A lone tryptophan lies in the site considered here on the phosphatase NudJ, on a strand near one end of a surface scattered with histidines, glutamates and aspartates. Facing that surface is a 72-residue minibinder, which makes contact through its second and third helices and a short tail.

The target sequence: MADPAPIPLQVWCPHVTVACVVADGDRFLMVEEEVNGRVAYNQPAGHLDDNESLATAAVRETLEETGWTVALDHLLGVHQWRSTEHGDGVIRFSFAARAIGHDPARRLDDGIRRALWLTRDEIVALGDQLRSPLVLMSIDAWLAGQRYPLALLQSLLAEDRYP

The starting binder: MDLDQMSAAEITAEMRARLEGADYAGRQRIARAFRAAYRKLLRRKSRGAEEDEADVERLRRLLKRVRRQFKF

This is the structural model for those sequences.
Amino acid sequence: MADPAPIPLQVWCPHVTVACVVADGDRFLMVEEEVNGRVAYNQPAGHLDDNESLATAAVRETLEETGWTVALDHLLGVHQWRSTEHGDGVIRFSFAARAIGHDPARRLDDGIRRALWLTRDEIVALGDQLRSPLVLMSIDAWLAGQRYPLALLQSLLAEDRYP
Amino acid sequence: MDLDQMSAAEITAEMRARLEGADYAGRQRIARAFRAAYRKLLRRKSRGAEEDEADVERLRRLLKRVRRQFKF
């Protein structure tokens, strides 16, 4: 006897991600990663986790993907994008951050090939290997001097007192 | 199966089983559900539940690998 397939209730929700633009002189910290069998380039970036602040997520993802510890300076923008391949909704919080430490021996997440420092021209030259149009948008926000205070982002998170 | 009662190794095995043959949307749903289970596992561990650290790390890495497909 075969059970009928369930019909799940689907509520559309975007991917909420964080990213850090980390500058050193004319170079920006980038991640070379493998996505669906193809090499792609992005800032250090990743999903916001449940019950995690946006600031915490940004610092955490940068460390996990590059081995760099950063301090956040300001928000560059809240960037909305709809992916072209699968129509994913994306809301990305892009931060300006400073490198304050590095663990070069840290094992990076699976699928991260390396962290590297690239100039804007080198990033532009990557063309369609850029993970999304948000990559250059974030760099250009930084270069244009866009800054919004981190206090714009306020979190009311649950305490661990609930089971 | 109740993921909230499973060990890290059991959650990993269940996740791999569900990923078999999953399409793009299915992989997204699996990643979300198993990330939630992973965070509950970490909470149980912080309250004294015994877990093999290598098993927990294997689960974390599996989750990150699958979620990269949806990282932008």
């Amino acid at each position: 006897m075969a059970d009928p397939a369930p019909i799940p209730l689907q509520v559309w929700c975007p991917h909420v991600t964080v990213a850090c633009v980390v500058a050193d002189g004319d170079r920006f910290l980038m991640v070379e990663e493998e996505v669906n069998g193809r090499v792609a380039y992005n800032q250090p970036a990743g999903h916001l986790d449940d019950n995690e602040s946006l600031a915490t997520a940004a610092v955490r993802e940068t460390l996990e993907e590059t081995g760099w510890t950063v301090a956040l300076d300001h928000l560059l923008g809240v960037h909305q994008w709809r992916s072209t391949e699968h129509g994913d909704g994306v809301i990305r919080f892009s931060f300006a951050a400073r490198a304050i430490g590095h663990d070069p021996a840290r094992r990076l997440d699976d699928g991260i090939r390396r962290a590297l420092w690239l100039t804007r021209d080198e990033i532009v030259a990557l063309g369609d290997q850029l993970r999304s149009p948000l990559v250059l948008m974030s760099i250009d926000a930084w270069l244009a001097g866009q800054r919004y205070p981190l206090a714009l982002l306020q979190s009311l998170l649950a305490e661990d007192r609930y089971p | 199966m109740d993921l909230d009662q499973m060990s890290a190794a059991e959650i990993t095995a269940e996740m791999r089983a569900r990923l078999e043959g999953a399409d793009y949307a299915g992989r997204q749903r699996i990643a979300r559900a198993f990330r939630a289970a992973y965070r509950k596992l970490l909470r149980r561990k912080s309250r004294g539940a015994e877990e093999d650290e290598a098993d927990v790390e294997r689960l974390r890495r599996l989750l990150k690998r699958v979620r990269r497909q949806f990282k932008f």

Nothing here has been tested at the bench, so the structures and the effects on binding are all computed. Each candidate makes one or two replacements in the baseline, the best design so far, and is compared with it. Replaced residues always belong to the binder.

The first candidate is Arg43→Lys, in the second helix, where the arginine forms a salt bridge with the target's Asp160. Computed binding stays about the same, and the arginine is kept. The shorter lysine only grazes the target's Asp160 and Tyr162, which suggests that this bridge contributes little.

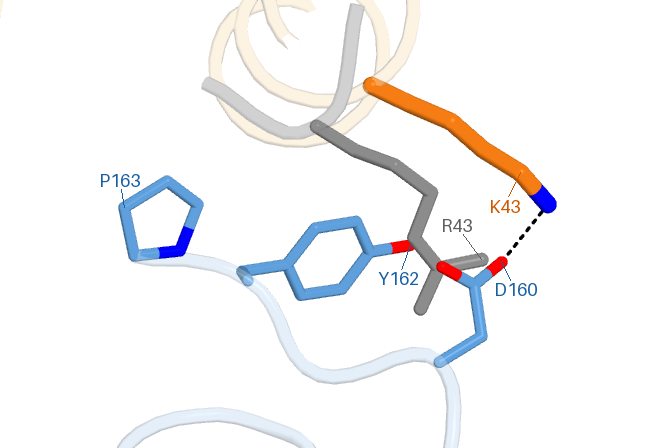
Arg43→Lys, with the old side chain in gray, the new one in orange and the target's Asp160, Tyr162 and Pro163 in blue. In every panel, a dashed line is a polar contact in that particular model; only those that persist from model to model count as bonds in the text.

Lys64→Trp changes a third-helix lysine that pairs with the target's Glu61, Glu64 and Asp109, close to the like charge of the target's Arg60. This replacement is expected to reduce affinity sharply. No reliable binding pose emerges, but a bulky neutral ring is probably a poor substitute for a positive charge among carboxylates.

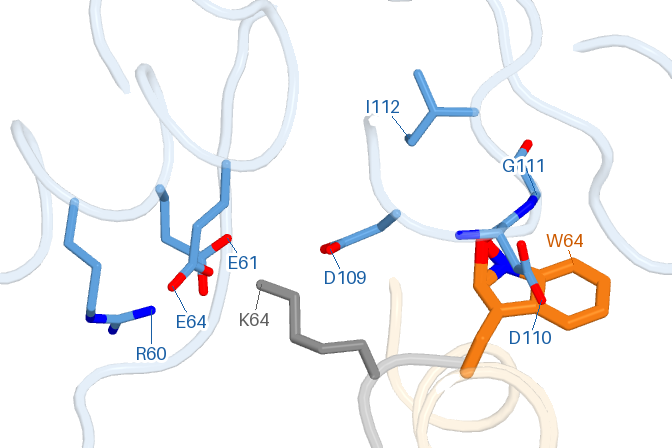
Lys64→Trp beside the target's Arg60, Glu61, Glu64 and Asp109.

In the tail, Lys71→Gln alters a residue that forms salt bridges with the target's Glu33 and Glu65 and lies against Ala45 and Gly46. The candidate performs about level with the baseline in silico and is not adopted. Glutamine keeps the lysine's hydrogen bond to the Ala45 backbone and makes one to Glu65, while the binder's Arg68 gains a bridge to the target's Asp109. These contacts may offset the lost charge.

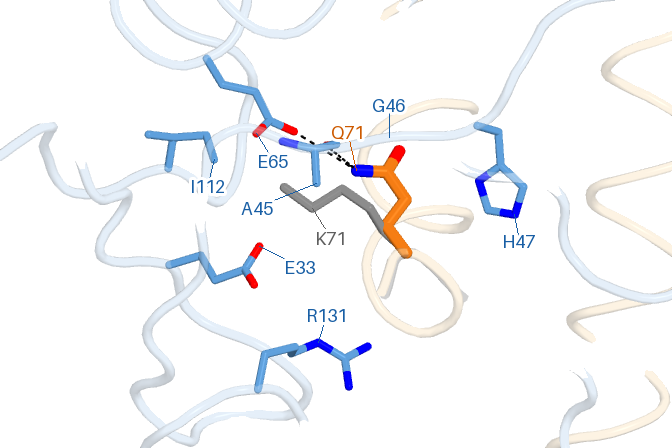
Lys71→Gln among the target's Glu33, Ala45, Gly46 and Glu65.

Tyr24→Asn and Phe70→Asn come as a pair. The tyrosine, in the second helix, rests on the target's His86 and hydrogen-bonds to Asp88; the phenylalanine, ending the third, leans on the target's His15. Computed binding goes down. Neither asparagine can be placed with confidence, so lost aromatic packing is only a plausible reason, and either position could be responsible.

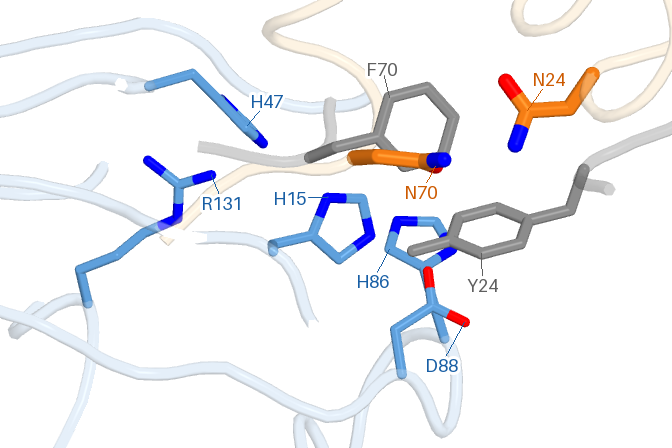
Tyr24→Asn and Phe70→Asn with the target's His15, His47, His86 and Asp88.

The next candidate combines Arg61→Leu with Phe72→Trp. In the third helix, Arg61 bridges to the target's Asp110 and bonds to the Leu108 backbone, while the terminal Phe72 nestles among the target's Trp81, Ser83, Asp88, Val90 and Arg131. Together the replacements are expected to hurt. Leucine touches the target's Asp109 and Asp110 without complementing their charge, and tryptophan keeps most of the old packing but loses Asp88. Either change could account for the drop.

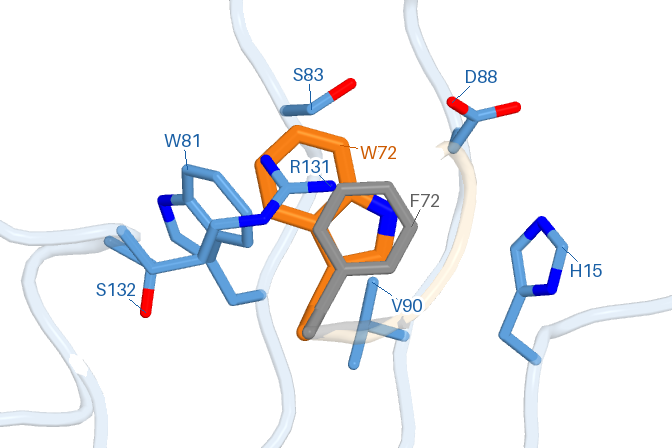
Phe72→Trp near the target's Trp81, Ser83, Val90 and Arg131.

Gln28→Asp changes a second-helix residue lying against the target's His15, and Phe72→His changes the ring beside the target's Trp81. This candidate outperforms the baseline in silico, and both replacements are carried forward. Asp28 hydrogen-bonds to His15, despite the like charge of the target's Asp88 nearby. His72 still packs against the target's Trp81 and Val90, hydrogen-bonds to Asp88 and reaches Asn42 through its own backbone. Better polar pairing is the likely gain, though the credit cannot be divided.

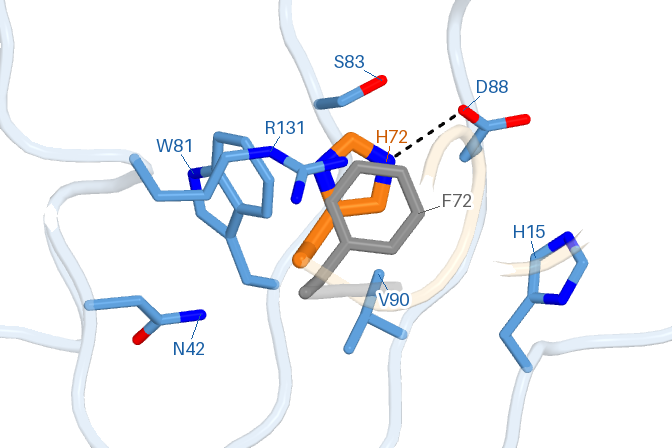
Phe72→His with the target's Asn42, Trp81, Asp88 and Val90.

On this baseline, Tyr24→Arg is paired with Arg67→Trp. The tyrosine contacts the target's His86 and Asp88, and the third-helix arginine lies along the target's His47 while bridging to Asp49. The pair is expected to reduce affinity. Arg24 forms a salt bridge with Asp88, and Trp67 touches the target's His15 and hydrogen-bonds to His47. These additions apparently fail to repay the loss of the tyrosine ring, the Asp49 bridge or both.

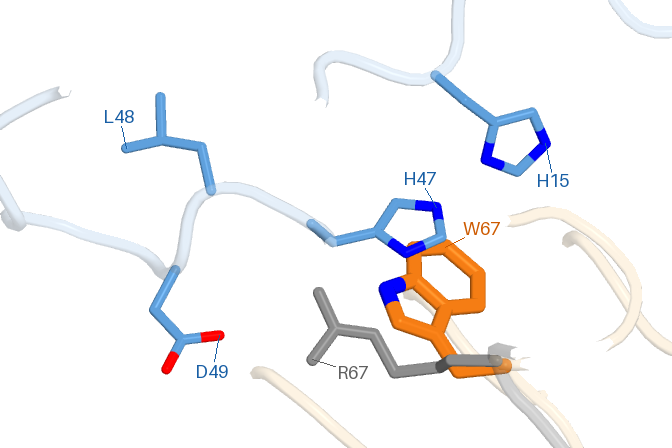
Arg67→Trp alongside the target's His15, His47 and Asp49.

Arg61→Tyr and Lys64→Asn change neighbors on the third helix, the first paired with the target's Asp110 and the second with its Glu61, Glu64 and Asp109. Computed binding goes down steeply. The modelled complex is too uncertain to read contacts from, but withdrawing positive charge from such an acidic patch is a likely cause.

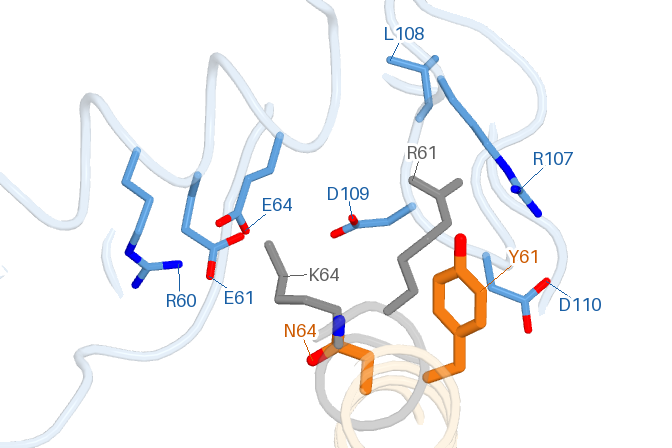
Arg61→Tyr and Lys64→Asn with the target's Glu61, Glu64, Asp109 and Asp110.

Nearby, Arg60→Lys replaces a binder arginine that also bridges to the target's Asp109. Little change in affinity is expected, and the baseline stands. The lysine finds no lasting partner on the target, so the bridge from this position seems dispensable.

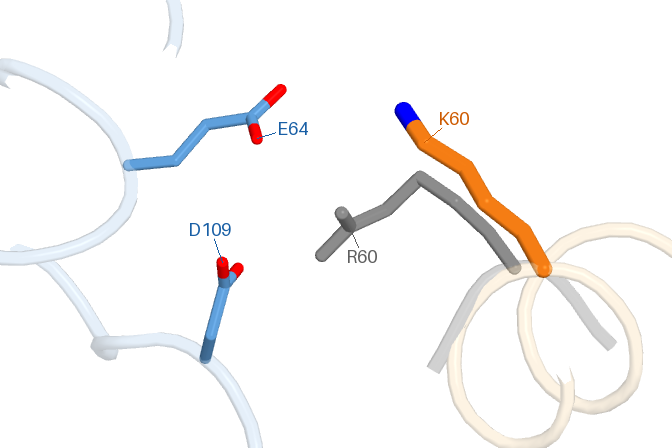
Arg60→Lys near the target's Glu64 and Asp109.

Arg61→Pro comes with Arg68→Gln. Arg61 is the partner of the target's Asp110, while Arg68, farther along the helix, lies across the target's Val35, Gly111 and Ile112 and bridges to Glu33 and Glu65. In silico, the candidate underperforms. Proline hardly reaches Asp110 and may strain the helix. Glutamine hydrogen-bonds to Glu33 and nearby target backbone but gives up the salt bridges and much of the packing, so both replacements are suspects.

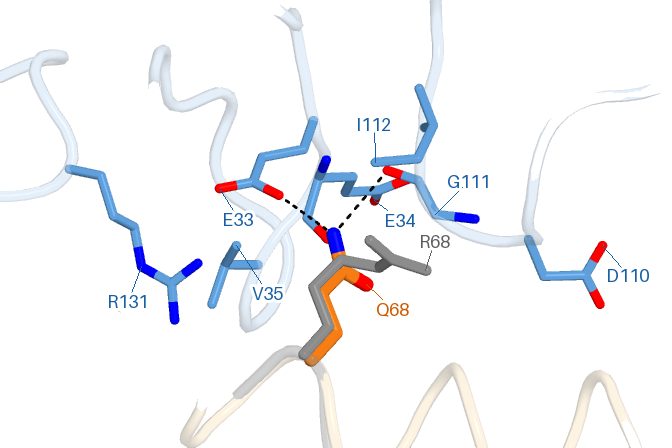
Arg68→Gln among the target's Glu33, Glu34, Val35 and Gly111.

Another candidate joins Arg35→Val, in the second helix, to Arg60→Tyr. These arginines pair with the target's Asp49 and Asp109, respectively. The combination is expected to enhance affinity and becomes the baseline. Val35 makes no persistent contact, whereas Tyr60 rests on the target's Glu64 and hydrogen-bonds to both it and the target's Arg60. Elsewhere, the binder's Leu42 meets the target's Tyr162, and the binder's Arg47 pairs with the target's Asp160. The tyrosine offers a tempting explanation, but its effect is not isolated.

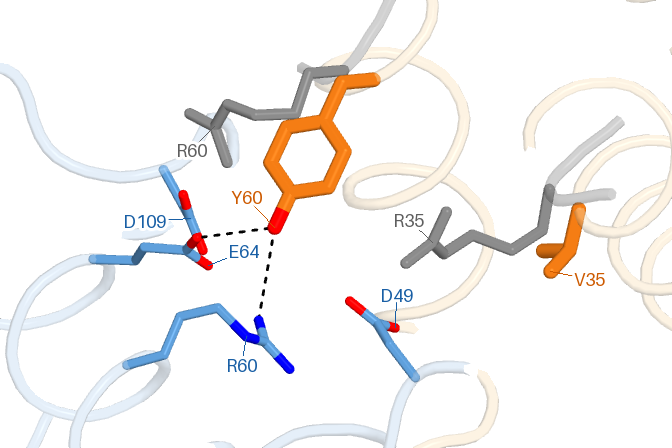
Arg35→Val and Arg60→Tyr with the target's Asp49, Arg60, Glu64 and Asp109.

Next come Arg43→Val and Lys64→Asn. Arg43 now lies against the target's Tyr162 and Pro163, and Lys64 still engages the target's Glu61, Glu64 and Asp109. The pair is expected to hurt badly. Valine retains only Tyr162, and asparagine merely brushes Asp109. Every candidate lacking Lys64 has fallen far behind, including a single replacement, which points to its charge as a mainstay of the interface.

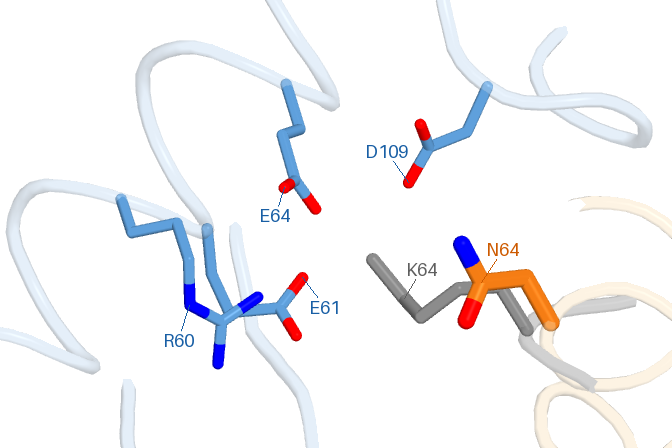
Lys64→Asn beside the target's Glu61, Glu64 and Asp109.

Glu14→Asp shortens a first-helix residue that just skims the target's Pro4, and Tyr24→Leu replaces the ring against the target's His86 and Asp88. This candidate underperforms by a wide margin in silico. Asp14 stays marginal, while Leu24 keeps His86 but loses Asp88. The binder's His72 also loses its hydrogen bonds to the target's Asn42 and Asp88. The contacts implicate the leucine, although aspartate could also weaken the first helix.

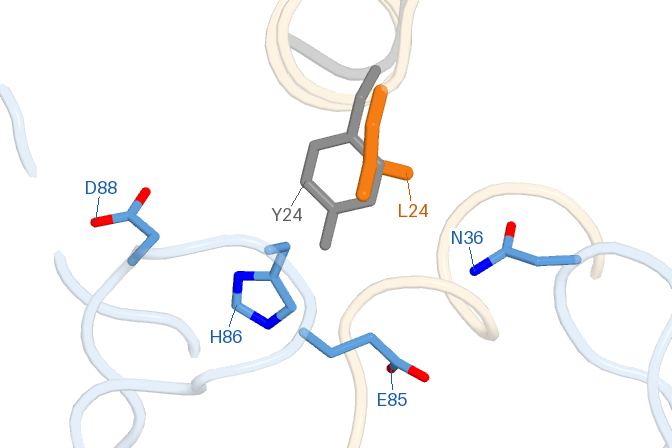
Tyr24→Leu near the target's His86 and Asp88.

Phe70→Trp, made alone, enlarges the ring that leans on the target's His15. Computed binding goes down. Tryptophan keeps that contact and adds a hydrogen bond to the target's Asp88, but the binder's tail shifts its contacts: His72 loses its bonds to the target's Asn42 and Asp88, and Lys71 its bond to the target's Ala45. The larger ring may be competing with His72 for Asp88.

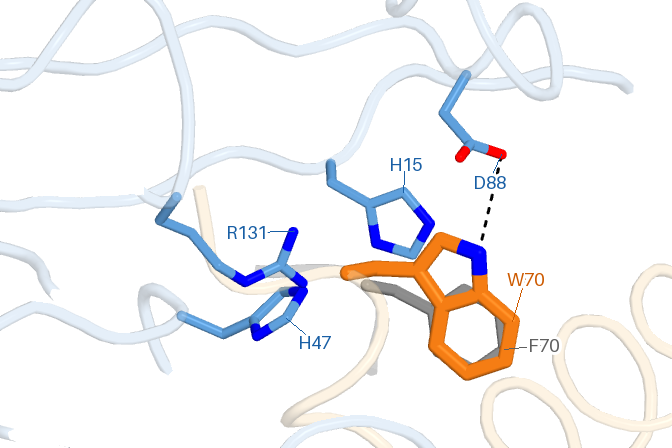
Phe70→Trp with the target's His15, His47, Asp88 and Arg131.

Tyr24→Arg now appears by itself, replacing the tyrosine that touches the target's His86 and hydrogen-bonds to Asp88. It is expected to reduce affinity. Arginine still contacts His86 and forms a salt bridge with Asp88, so the contacts alone do not explain the loss. Perhaps a rigid ring tipped with a hydroxyl fits here better than a flexible charged chain.

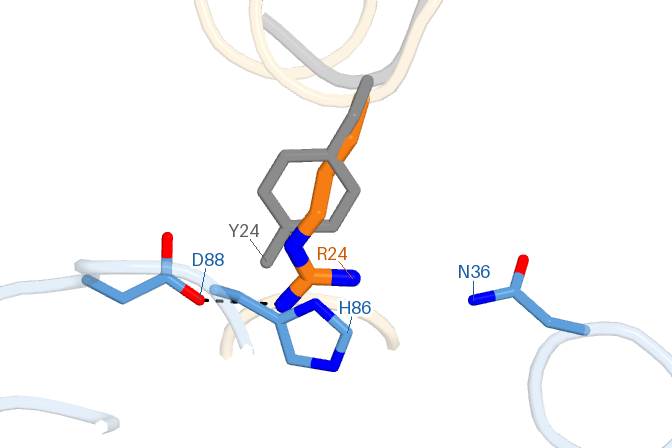
Tyr24→Arg beside the target's Asn36, His86 and Asp88.

Arg39→Lys changes a second-helix partner of the target's Asp50, and Arg67→Tyr changes the residue spanning the target's His47 and Asp49. Computed binding goes down a long way. Lysine preserves the Asp50 bridge, whereas tyrosine lies against the target's His15 and His47 and abandons Asp49. A few contacts elsewhere also disappear. The lost Asp49 bridge is a reasonable suspect, as with Trp67, though position 67 is never varied alone.

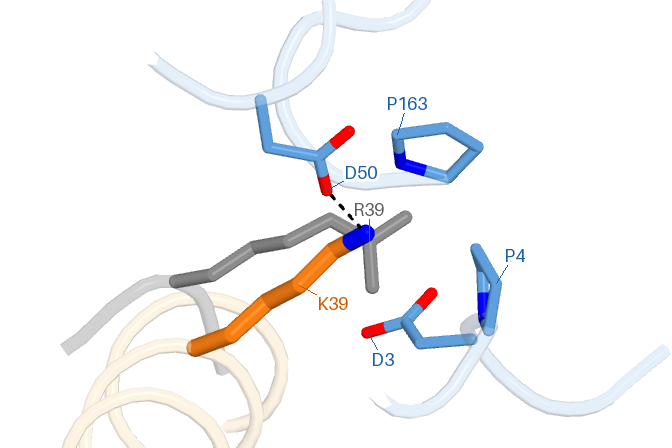
Arg39→Lys near the target's Asp50 and Pro163.

Arg39→Glu reverses the charge of that same partner of the target's Asp50. The replacement is expected to hurt. Glutamate remains against the aspartate, probably turning attraction into repulsion, and the binder's Arg47 loses its bridge to the target's Asp160.

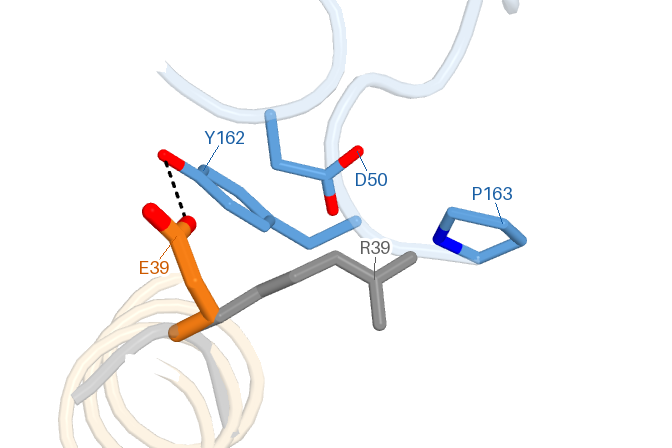
Arg39→Glu with the target's Asp50, Tyr162 and Pro163.

Asp28→Gly is combined with Gln69→His. The aspartate hydrogen-bonds to the target's His15, and the third-helix glutamine to the target's Asn36. Together they are expected to reduce affinity greatly. Glycine makes no stable contact, histidine touches the target's Val35 and Asn36 without the Asn36 hydrogen bond, and the binder's Tyr24 lets go of the target's Asp88. Lost hydrogen bonds and a helix loosened by glycine may both contribute.

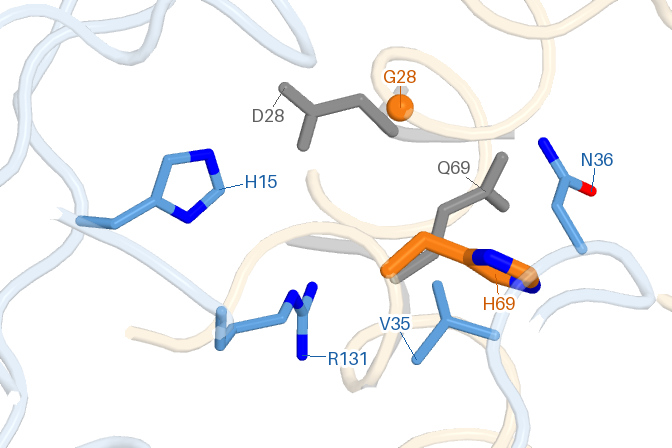
Asp28→Gly and Gln69→His with the target's His15, Val35, Asn36 and Arg131.

Arg39→Phe puts an aromatic ring in place of the arginine paired with the target's Asp50. Computed binding goes up, and the replacement is kept. Phenylalanine settles against the target's Asp49 and Tyr162, the latter also touched by the binder's Leu42. Packing here appears to be worth more than the Asp50 salt bridge, even though the binder's Arg47 also loses its bridge to the target's Asp160.

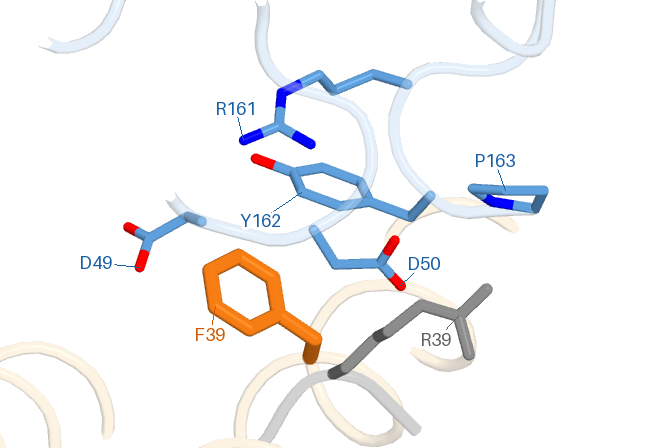
Arg39→Phe beside the target's Asp49, Asp50 and Tyr162.

That candidate is the best of the series and far outperforms the starting binder in silico. It carries Gln28→Asp, Arg35→Val, Arg39→Phe, Arg60→Tyr and Phe72→His, and its interface is predicted with confidence.

Its sequence: MDLDQMSAAEITAEMRARLEGADYAGRDRIARAFVAAYFKLLRRKSRGAEEDEADVERLYRLLKRVRRQFKH

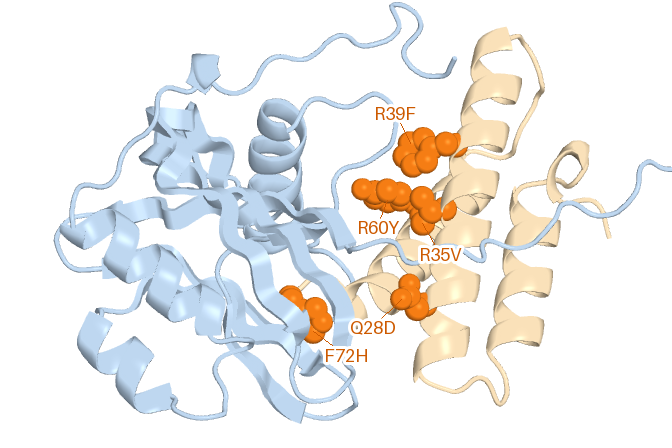
The whole final complex, with the target in pale blue, the binder in pale orange and side chains that differ from the start as orange spheres.

Against NudJ, the predictions favor a third helix that presents positive charge to the target's acidic residues. The clearest case is the binder's Lys64, facing the target's Glu61, Glu64 and Asp109. The binder's Arg61, Arg67 and Arg68 also look worth keeping, though that evidence comes from paired replacements. Other charges are more negotiable: binder position 71 tolerates glutamine, the starting bridges from 43 and 60 seem expendable, and 39 does best with phenylalanine against the target's Tyr162.

Around those charges, the predictions favor rings and well-placed hydrogen bonds. In the binder, that means Tyr24 and Phe70, along with Asp28 and His72 as one pair and Tyr60 and Val35 as another. They argue against removing the charge at 64, placing an acid at 39, exchanging the tyrosine at 24 for the nonaromatic side chains tried, or enlarging 70 to tryptophan, where a new hydrogen bond comes at the expense of those holding the tail.